Substitutions in an antibody Fv against an HNH domain-containing protein

The target is an HNH domain-containing protein from Corynebacterium: MGRRKKMPVEVARVVGDRAAGRCEAMVFPVCTGGAEQLHHRKYRSRGGEHTVTNLVFICKACHDWAHAHPKESAEIGLSVHTWQEPGEVPVAYRGRPAVLDDAGGVTYSIMEG

The starting Fv, numbered sequentially along each chain: VH: QITLKESGPTLVKPTQTLTLTCTFSGFSLSTINVAVSWIRQPPGKALEWLASIYWNGRTANNPSLKSRLTVTKDTSKNQVVLTMTNMDPVDTATYYCARMAMDPDTFEITAVWGQGTLVTVSS VL: DIQMTQSPSSLSTSVGDRVTITCRASQGIGKNVAWYQQKPGKAPKLLIYAASNLASGVASRFSGSGSGTDFTFTISSLQPEDVATYFCQQWFNQHLTFGQGTKLEIK

Here is the predicted structure of the unmutated complex.
Amino acid sequence: MGRRKKMPVEVARVVGDRAAGRCEAMVFPVCTGGAEQLHHRKYRSRGGEHTVTNLVFICKACHDWAHAHPKESAEIGLSVHTWQEPGEVPVAYRGRPAVLDDAGGVTYSIMEG
Amino acid sequence: QITLKESGPTLVKPTQTLTLTCTFSGFSLSTINVAVSWIRQPPGKALEWLASIYWNGRTANNPSLKSRLTVTKDTSKNQVVLTMTNMDPVDTATYYCARMAMDPDTFEITAVWGQGTLVTVSS
Amino acid sequence: DIQMTQSPSSLSTSVGDRVTITCRASQGIGKNVAWYQQKPGKAPKLLIYAASNLASGVASRFSGSGSGTDFTFTISSLQPEDVATYFCQQWFNQHLTFGQGTKLEIK
């Protein structure tokens, strides 16, 4: 519950296991490959929480890209709006649209191109 | 041994539509993190990007030429086609297609270009 | 609309010399810069990607550095076969923009 304001160890472990050392965004062509930073899709300042669905483990290049491209980040789910629930918003997960769950699952969706 | 080859007319009259085909081998455009790009180079001048088509079907066009350009793919034929309308003598250039890719495991970037084809726009 | 301003436009120097070519981006692009070599009548060849990574099969005398807006390409000891035009290229917004090129010659 709200007794801890820092990253829960179990959440970091599940996200780390999901990423398996590889950047989860893989923004083409900027990605450098490694899982380096935990990125909150809904920012903490906007009510984003330390949850498995709100976090992606990404390289610095993809993180910097997401900050430099707020429209595109929202379009691919690397950022989410304050009224959205991260577990319900698809993210371009390593190049494919997917929905994340709290157990570390990744469910790919079919996107019409 | 990835190869790409540009084909199409070498002489086009002003106002005509140019259609160029990039035929490639050694890869599939359905492979993740692969793009085929069209780039041209007027004689003695800088490279100019025209358009790209990505593995997921998304296309991107140079905004200064956007209304003139269409890029499509035929994955079963290993081809990408560029169509450019309303050709003008200033469009005289060598036209290249190139495969650009990022390895999904190592994140290494590779780029392989075709040899290019000179297209002259003249009456 | 990201522009790449490359300098110098031409350079004449001696075998064995260090060569430095620069590119400046009109906005921050992280390390999303590639450097190409193009010899007359040939397609460009990728030398450096992600500002500083050497492409496979490329000689170690070529290197790159930079981040943000300012990028440098270096040949540590110029060889006769390095006579070419060199281009920087960005792909940060998934549109490609090339510098105007630097023609490198040997005295």
């Amino acid at each position: 519950m709200g007794r801890r304001k820092k990253m829960p160890v179990e959440v970091a472990r599940v996200v780390g296991d999901r990423a398996a050392g590889r950047c989860e965004a893989m923004v083409f062509p900027v990605c450098t490959g490694g899982a380096e930073q935990l990125h909150h899709r809904k920012y903490r300042s906007r009510g984003g929480e330390h949850t498995v669905t709100n976090l992606v483990f990404i390289c610095k290049a993809c993180h910097d890209w997401a900050h430099a491209h707020p429209k595109e980040s929202a379009e691919i789910g690397l950022s989410v709006h304050t009224w959205q629930e991260p577990g319900e918003v698809p993210v371009a997960y390593r190049g494919r649209p997917a929905v994340l769950d709290d157990a570390g699952g990744v469910t790919y969706s079919i996107m019409e191109g | 041994q990835i190869t790409l080859k540009e084909s199409g007319p070498t002489l086009v009259k002003p106002t005509q539509t140019l259609t160029l085909t990039c035929t490639f081998s050694g890869f599939s455009l359905s492979t993740i993190n692969v793009a085929v790009s069209w780039i041209r180079q007027p004689p003695g001048k800088a490279l100019e990007w025209l358009a790209s088509i990505y593995w997921n079907g998304r296309t991107a066009n140079n905004p200064s030429l956007k209304s003139r350009l269409t890029v499509t793919k035929d994955t079963s034929k290993n081809q990408v086609v560029l169509t450019m309308t309303n050709m003008d003598p200033v469009d005289t250039a060598t036209y290249y297609c190139a495969r650009m890719a990022m390895d999904p495991d190592t994140f290494e970037i590779t780029a392989v270009w075709g040899q290019g084809t000179l297209v002259t726009v003249s009456s | 609309d990201i522009q790449m301003t490359q300098s110098p436009s031409s350079l004449s120097t001696s075998v064995g010399d260090r060569v430095t070519i620069t590119c400046r981006a009109s906005q921050g692009i992280g390390k999303n810069v590639a450097w190409y070599q193009q010899k007359p009548g040939k397609a460009p060849k990728l030398l450096i990607y992600a500002a500083s990574n050497l492409a496979s099969g490329v000689a170690s005398r070529f290197s790159g550095s930079g981040s943000g807006t300012d990028f440098t390409f270096t040949i540590s000891s110029l060889q006769p076969e390095d006579v070419a035009t060199y281009f920087c290229q960005q792909w940060f917004n998934q549109h490609l923009t090339f510098g105007q090129g630097t023609k490198l010659e040997i005295k």

Every structure and outcome here comes from computation, and none has been measured in an experiment.

1. Suppose we introduce heavy F107Y and light G30N: what happens to binding? Predicted binding increases. Heavy F107, in CDR-H3, lies against target M26, C31 and G33. Tyrosine keeps those contacts, reaches target R22 and hydrogen-bonds to the backbone of C23. In CDR-L1, light G30 has no lasting contact, whereas asparagine meets target A61 and hydrogen-bonds to D64. Either new polar contact could explain the gain. Both substitutions are carried forward, and this mutant becomes the incumbent, the best design so far.

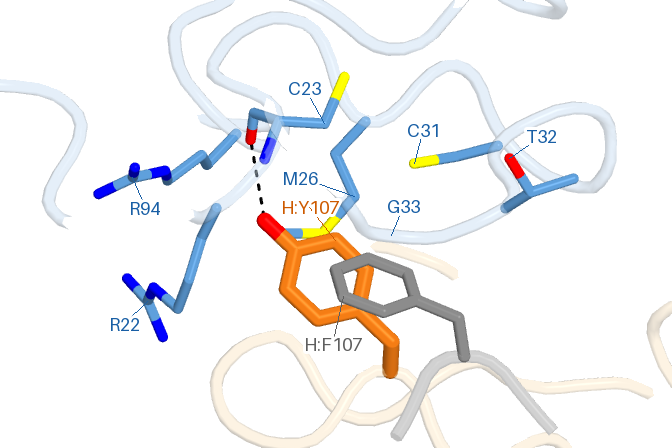
Heavy F107Y beside target R22, C23, M26, C31, G33 and R94, with the old side chain in gray, the new one in orange and target residues in blue. Here and below, any dashes link polar atoms that lie close in one sampled model; the description keeps to bonds found in a majority of the models.

2. Is binding preserved, improved or reduced following heavy Y54I and heavy A101L? It is predicted to be preserved. Isoleucine at heavy 54, in CDR-H2, rests against target F28 as tyrosine does, which suggests that this contact can do without an aromatic ring. Heavy A101, in CDR-H3, only grazes target F28, and the larger leucine finds no steady partner. The incumbent stays.

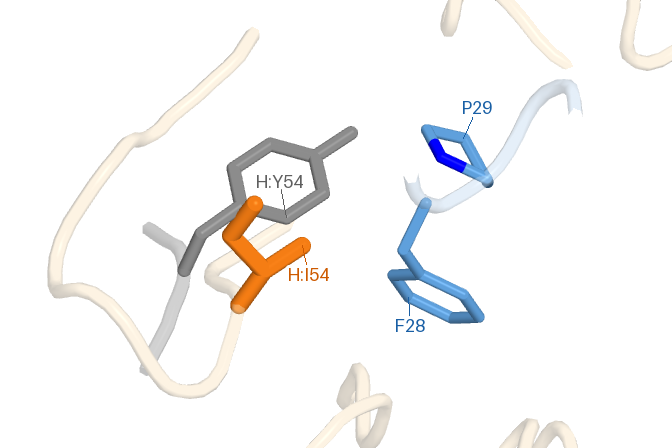
Heavy Y54I with target F28 and P29.

3. What happens to affinity when light N30I is introduced? Predicted affinity falls. Isoleucine touches target K60, A61 and D64, but cannot make asparagine's hydrogen bond to D64, and heavy P104 loses its contact with target M26. A branched hydrocarbon is probably a poor neighbor for these charged target residues, since it covers them without offering a polar partner. We keep light N30.

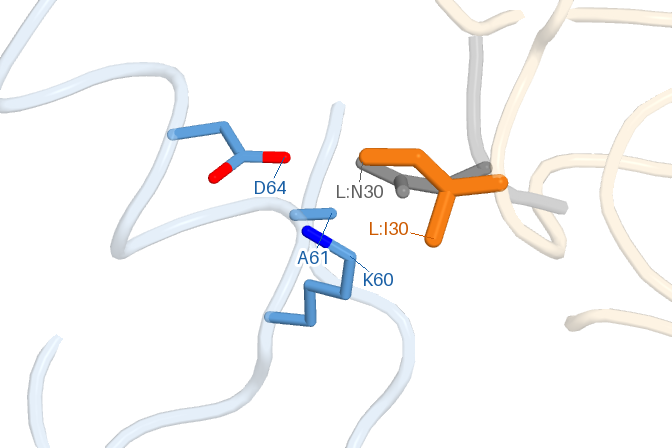
Light N30I with target K60, A61 and D64.

4. Is binding impaired by heavy M102I together with light N32L? Yes, and the predicted loss is large. In the incumbent, heavy M102 of CDR-H3 nestles among target M26, F28 and C31, while light N32 of CDR-L1 touches target V30 and hydrogen-bonds to its backbone. The mutant cannot be placed reliably on the target, so we have no new contacts to inspect. Leucine's side chain cannot form that bond, and isoleucine may fit less easily than flexible methionine, but this pair cannot tell us how the blame divides. Neither is kept.

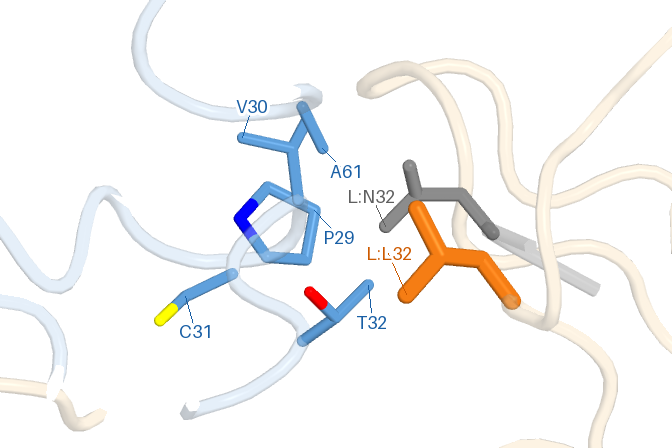
Light N32L with target P29, V30, C31, T32 and A61.

5. How does heavy R58Y compare with the incumbent? It probably underperforms. Heavy R58, in CDR-H2, forms a salt bridge with target E72. With tyrosine there, the modelled binding arrangement is too uncertain to read. Removing a positive charge opposite an acidic residue is the likely cost, and the arginine stays.

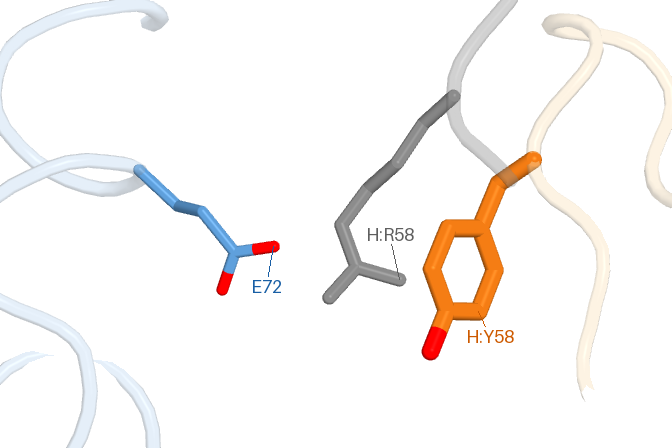
Heavy R58Y with target E72.

6. Will heavy I32Q and heavy N33F let the binder engage the target more strongly? No, it is expected to bind about as strongly. Both sit in CDR-H1. Glutamine retains isoleucine's contact with target R96 and adds a hydrogen bond to the backbone of R94. Phenylalanine keeps asparagine's contact with target F28 and spreads onto M26, R94 and G95. Elsewhere, heavy R58 and Y107 gain polar contacts, while heavy P104 leaves target M26. The contacts do not explain why this richer interface brings no benefit, and the incumbent is unchanged.

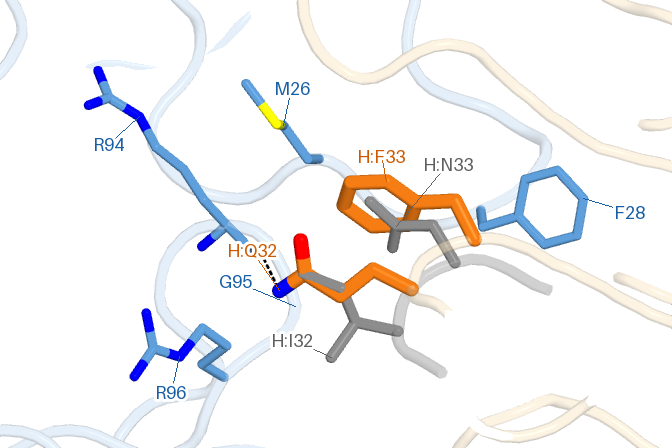
Heavy N33F and I32Q with target M26, F28, R94, G95 and R96.

7. Say we make heavy N33L and light Q94D: what does binding do? In the prediction, it stays put. Leucine at heavy 33 touches target M26 in place of F28. Light Q94, in CDR-L3, hydrogen-bonds to the backbone of target F28 and leans on P29, whereas the shorter aspartate only brushes P29. Heavy P104 also loses target M26. New hydrogen bonds from heavy W55 and R58 to the target backbone, at G95 and F28 respectively, may offset the losses. Neither substitution is adopted.

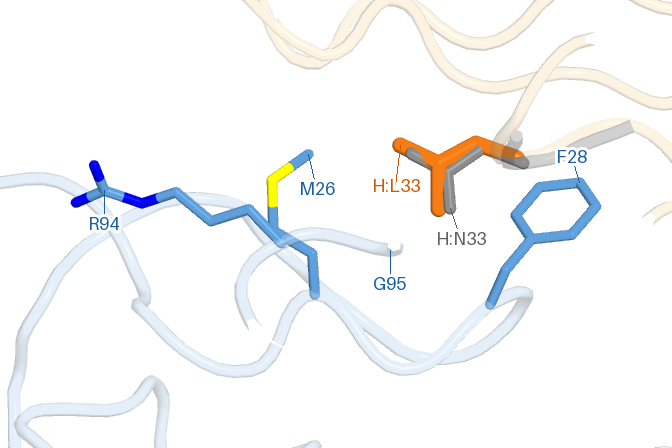
Heavy N33L with target M26, F28, R94 and G95.

8. Does light F92Y preserve, improve or reduce binding? It improves predicted binding. Light F92, in CDR-L3, only skims target V30, A61 and W65, but tyrosine settles against D64. Heavy Y107 also gains a contact with target C23 and a hydrogen bond to R94, and light N30 reaches target K60. The only chemical difference is a hydroxyl, which plausibly makes the ring a better neighbor for a carboxylate. This mutant is the new incumbent.

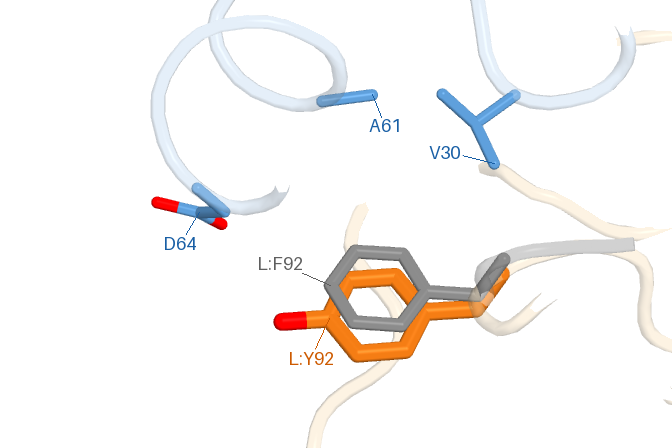
Light F92Y with target V30, A61 and D64.

9. What becomes of affinity with heavy I32M and light W91H? Computed affinity rises. Methionine keeps the contact with target R96 and extends it to G95. In CDR-L3, light W91 covers target P29 through T32; the smaller histidine touches only P29, but hydrogen-bonds to its backbone. Heavy M100 picks up target F28 as heavy N33 releases it, and light N30 loses both target K60 and its bond to D64. A well-placed backbone bond may be worth more than broad coverage, although the methionine could equally be responsible. Both substitutions join the incumbent.

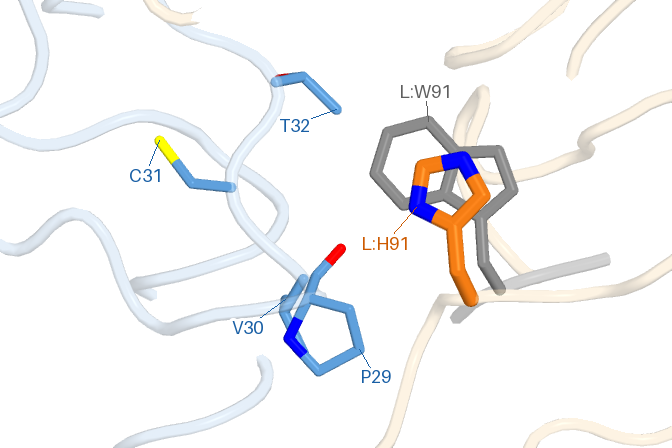
Light W91H with target P29, V30, C31 and T32.

10. Does heavy A60Y impair binding? Not at all; predicted binding is enhanced. Alanine at this CDR-H2 position makes no stable contact, while tyrosine lies against target E72 and hydrogen-bonds to it. Light Q94 also gains contacts with target P29 and W65, including a hydrogen bond to W65. The long side chain with its polar tip seems to span a gap that alanine leaves open. Heavy Y60 is carried forward.

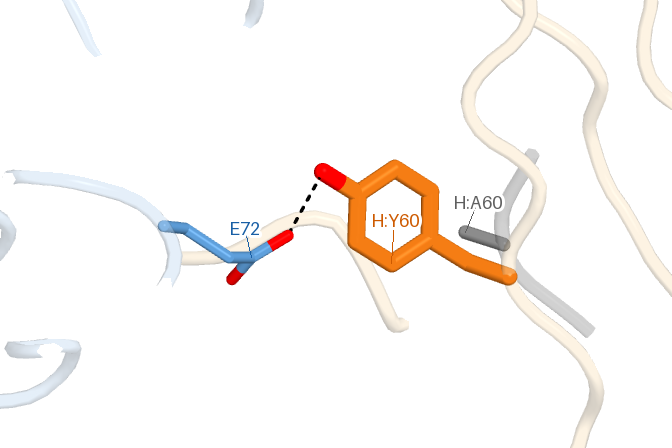
Heavy A60Y with target E72.

11. How does a mutant with light N30Q and light H91I fare against the incumbent? It is predicted to fall short. Light N30 by now has only glancing contacts, and glutamine reaches target K60 and hydrogen-bonds to D64. Isoleucine still touches target P29 but gives up histidine's backbone bond. Heavy W55 gains target F28, while the backbone of heavy D105 loses a hydrogen bond to target R22. The lost bonds may outweigh the gains, though neither substitution is tested alone. Both are set aside.

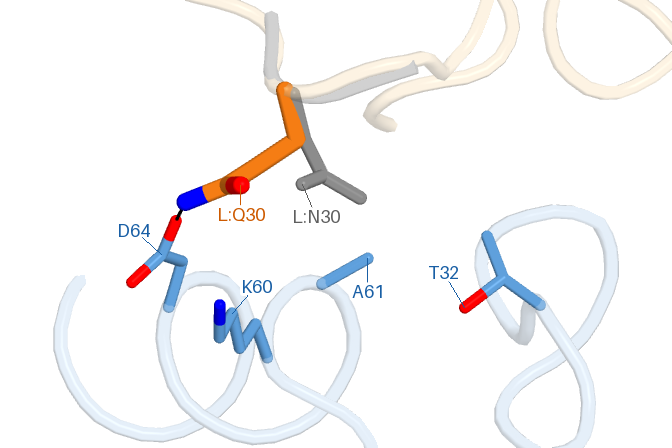
Light N30Q with target T32, K60, A61 and D64.

12. Will light N93F make the binder hold the target more strongly? No, the modelled hold is weaker. Light N93, in CDR-L3, sits at the fringe of target P29, V30, W65 and H69. Phenylalanine makes firmer contact with target A68 and H69, so the contacts alone do not account for the decline. The position may simply suit a small polar residue, and the incumbent keeps its asparagine.

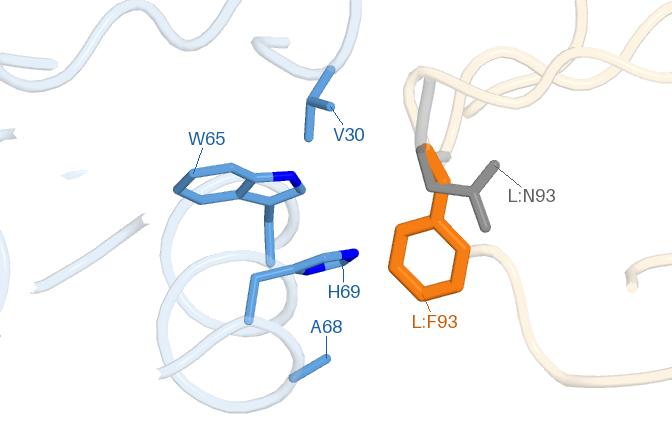
Light N93F with target V30, W65, A68 and H69.

13. Suppose we introduce light Y92K: what happens to binding? Predicted binding decreases. In the incumbent, light Y92 both rests on target D64 and hydrogen-bonds to it. You might expect lysine to form a salt bridge there, yet it makes only faint contact with target V30, D64 and W65. Light N30 regains its bond to target D64, and light K31 loses target T32. The rigid ring apparently positions a polar group in a way that flexible lysine does not. The tyrosine stays.

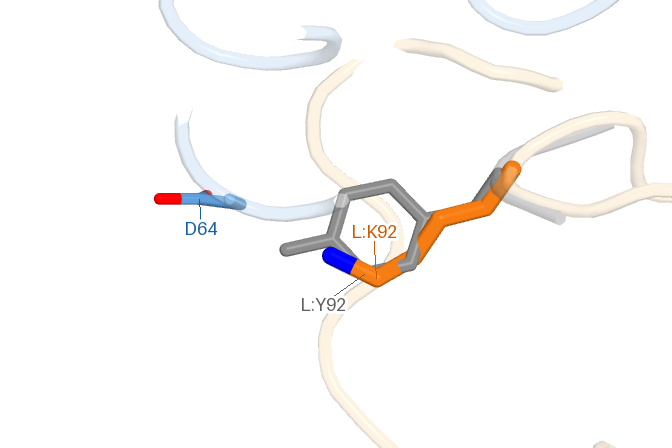
Light Y92K with target D64.

14. Is binding preserved, improved or reduced after heavy Y60T and heavy M102I? It is predicted to be reduced. The short threonine no longer reaches target E72, and light Q94 loses its hold on target W65. Isoleucine at heavy 102 keeps target M26 and F28 but misses C31. Either substitution could be costly. Since heavy M102I still allows a defined complex here, light N32L may have contributed to the larger loss in mutant 4, although the backgrounds differ. The incumbent stands.

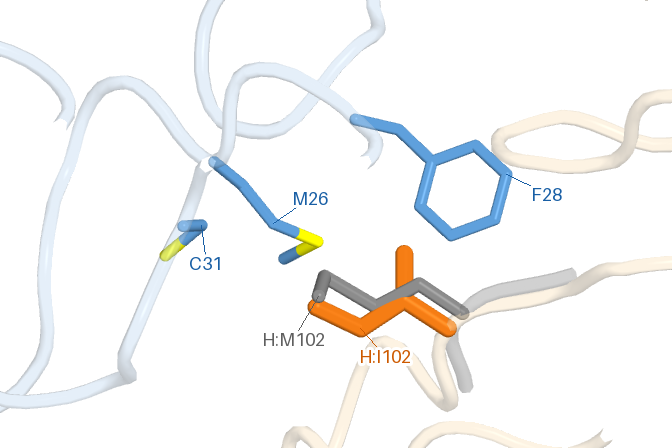
Heavy M102I with target M26, F28 and C31.

The best design overall is mutant 10, which is predicted to bind far better than the start. It carries heavy I32M, A60Y and F107Y with light G30N, W91H and F92Y.

Its sequence is: VH: QITLKESGPTLVKPTQTLTLTCTFSGFSLSTMNVAVSWIRQPPGKALEWLASIYWNGRTYNNPSLKSRLTVTKDTSKNQVVLTMTNMDPVDTATYYCARMAMDPDTYEITAVWGQGTLVTVSS VL: DIQMTQSPSSLSTSVGDRVTITCRASQGINKNVAWYQQKPGKAPKLLIYAASNLASGVASRFSGSGSGTDFTFTISSLQPEDVATYFCQQHYNQHLTFGQGTKLEIK

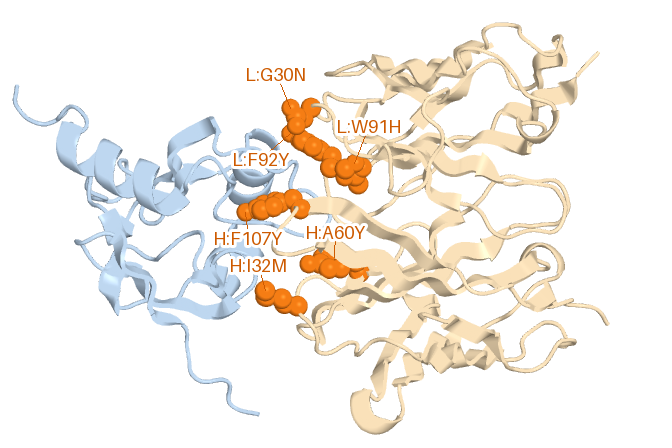
The whole final complex, with the target in pale blue, the binder in pale orange and the side chains that differ from the start as orange spheres.

So what does this target want from a binder? Along the target loop from R22 to G33, the predictions favor nonpolar packing combined with hydrogen bonds to the backbone. Heavy A35, Y54, M100 and M102 gather around target F28, and heavy Y107 covers target M26 and C31 while bonding to C23 and R94. Light N32, H91 and Q94 offer polar side chains to the target backbone at V30, P29 and F28, respectively. Nearby, a flexible methionine at heavy 32 lies on target G95 and R96. The substitutions in this region all come in pairs, so individual preferences remain inferences, and heavy 32, 33 and 54 and light 94 appear to tolerate alternatives.

The clearest evidence, from single substitutions, concerns the acidic residues on the target's helices. Here the predictions favor tyrosine at light 92 against target D64, tyrosine at heavy 60 against target E72, and arginine at heavy 58 to pair with target E72 and E75. They disfavor tyrosine in place of that arginine, lysine at light 92, isoleucine at light 30 and a bulky ring at light 93. Less certainly, they also argue against a short side chain at heavy 60, a branched one at heavy 102, and hydrocarbons in place of the hydrogen-bonding residues at light 32 and 91.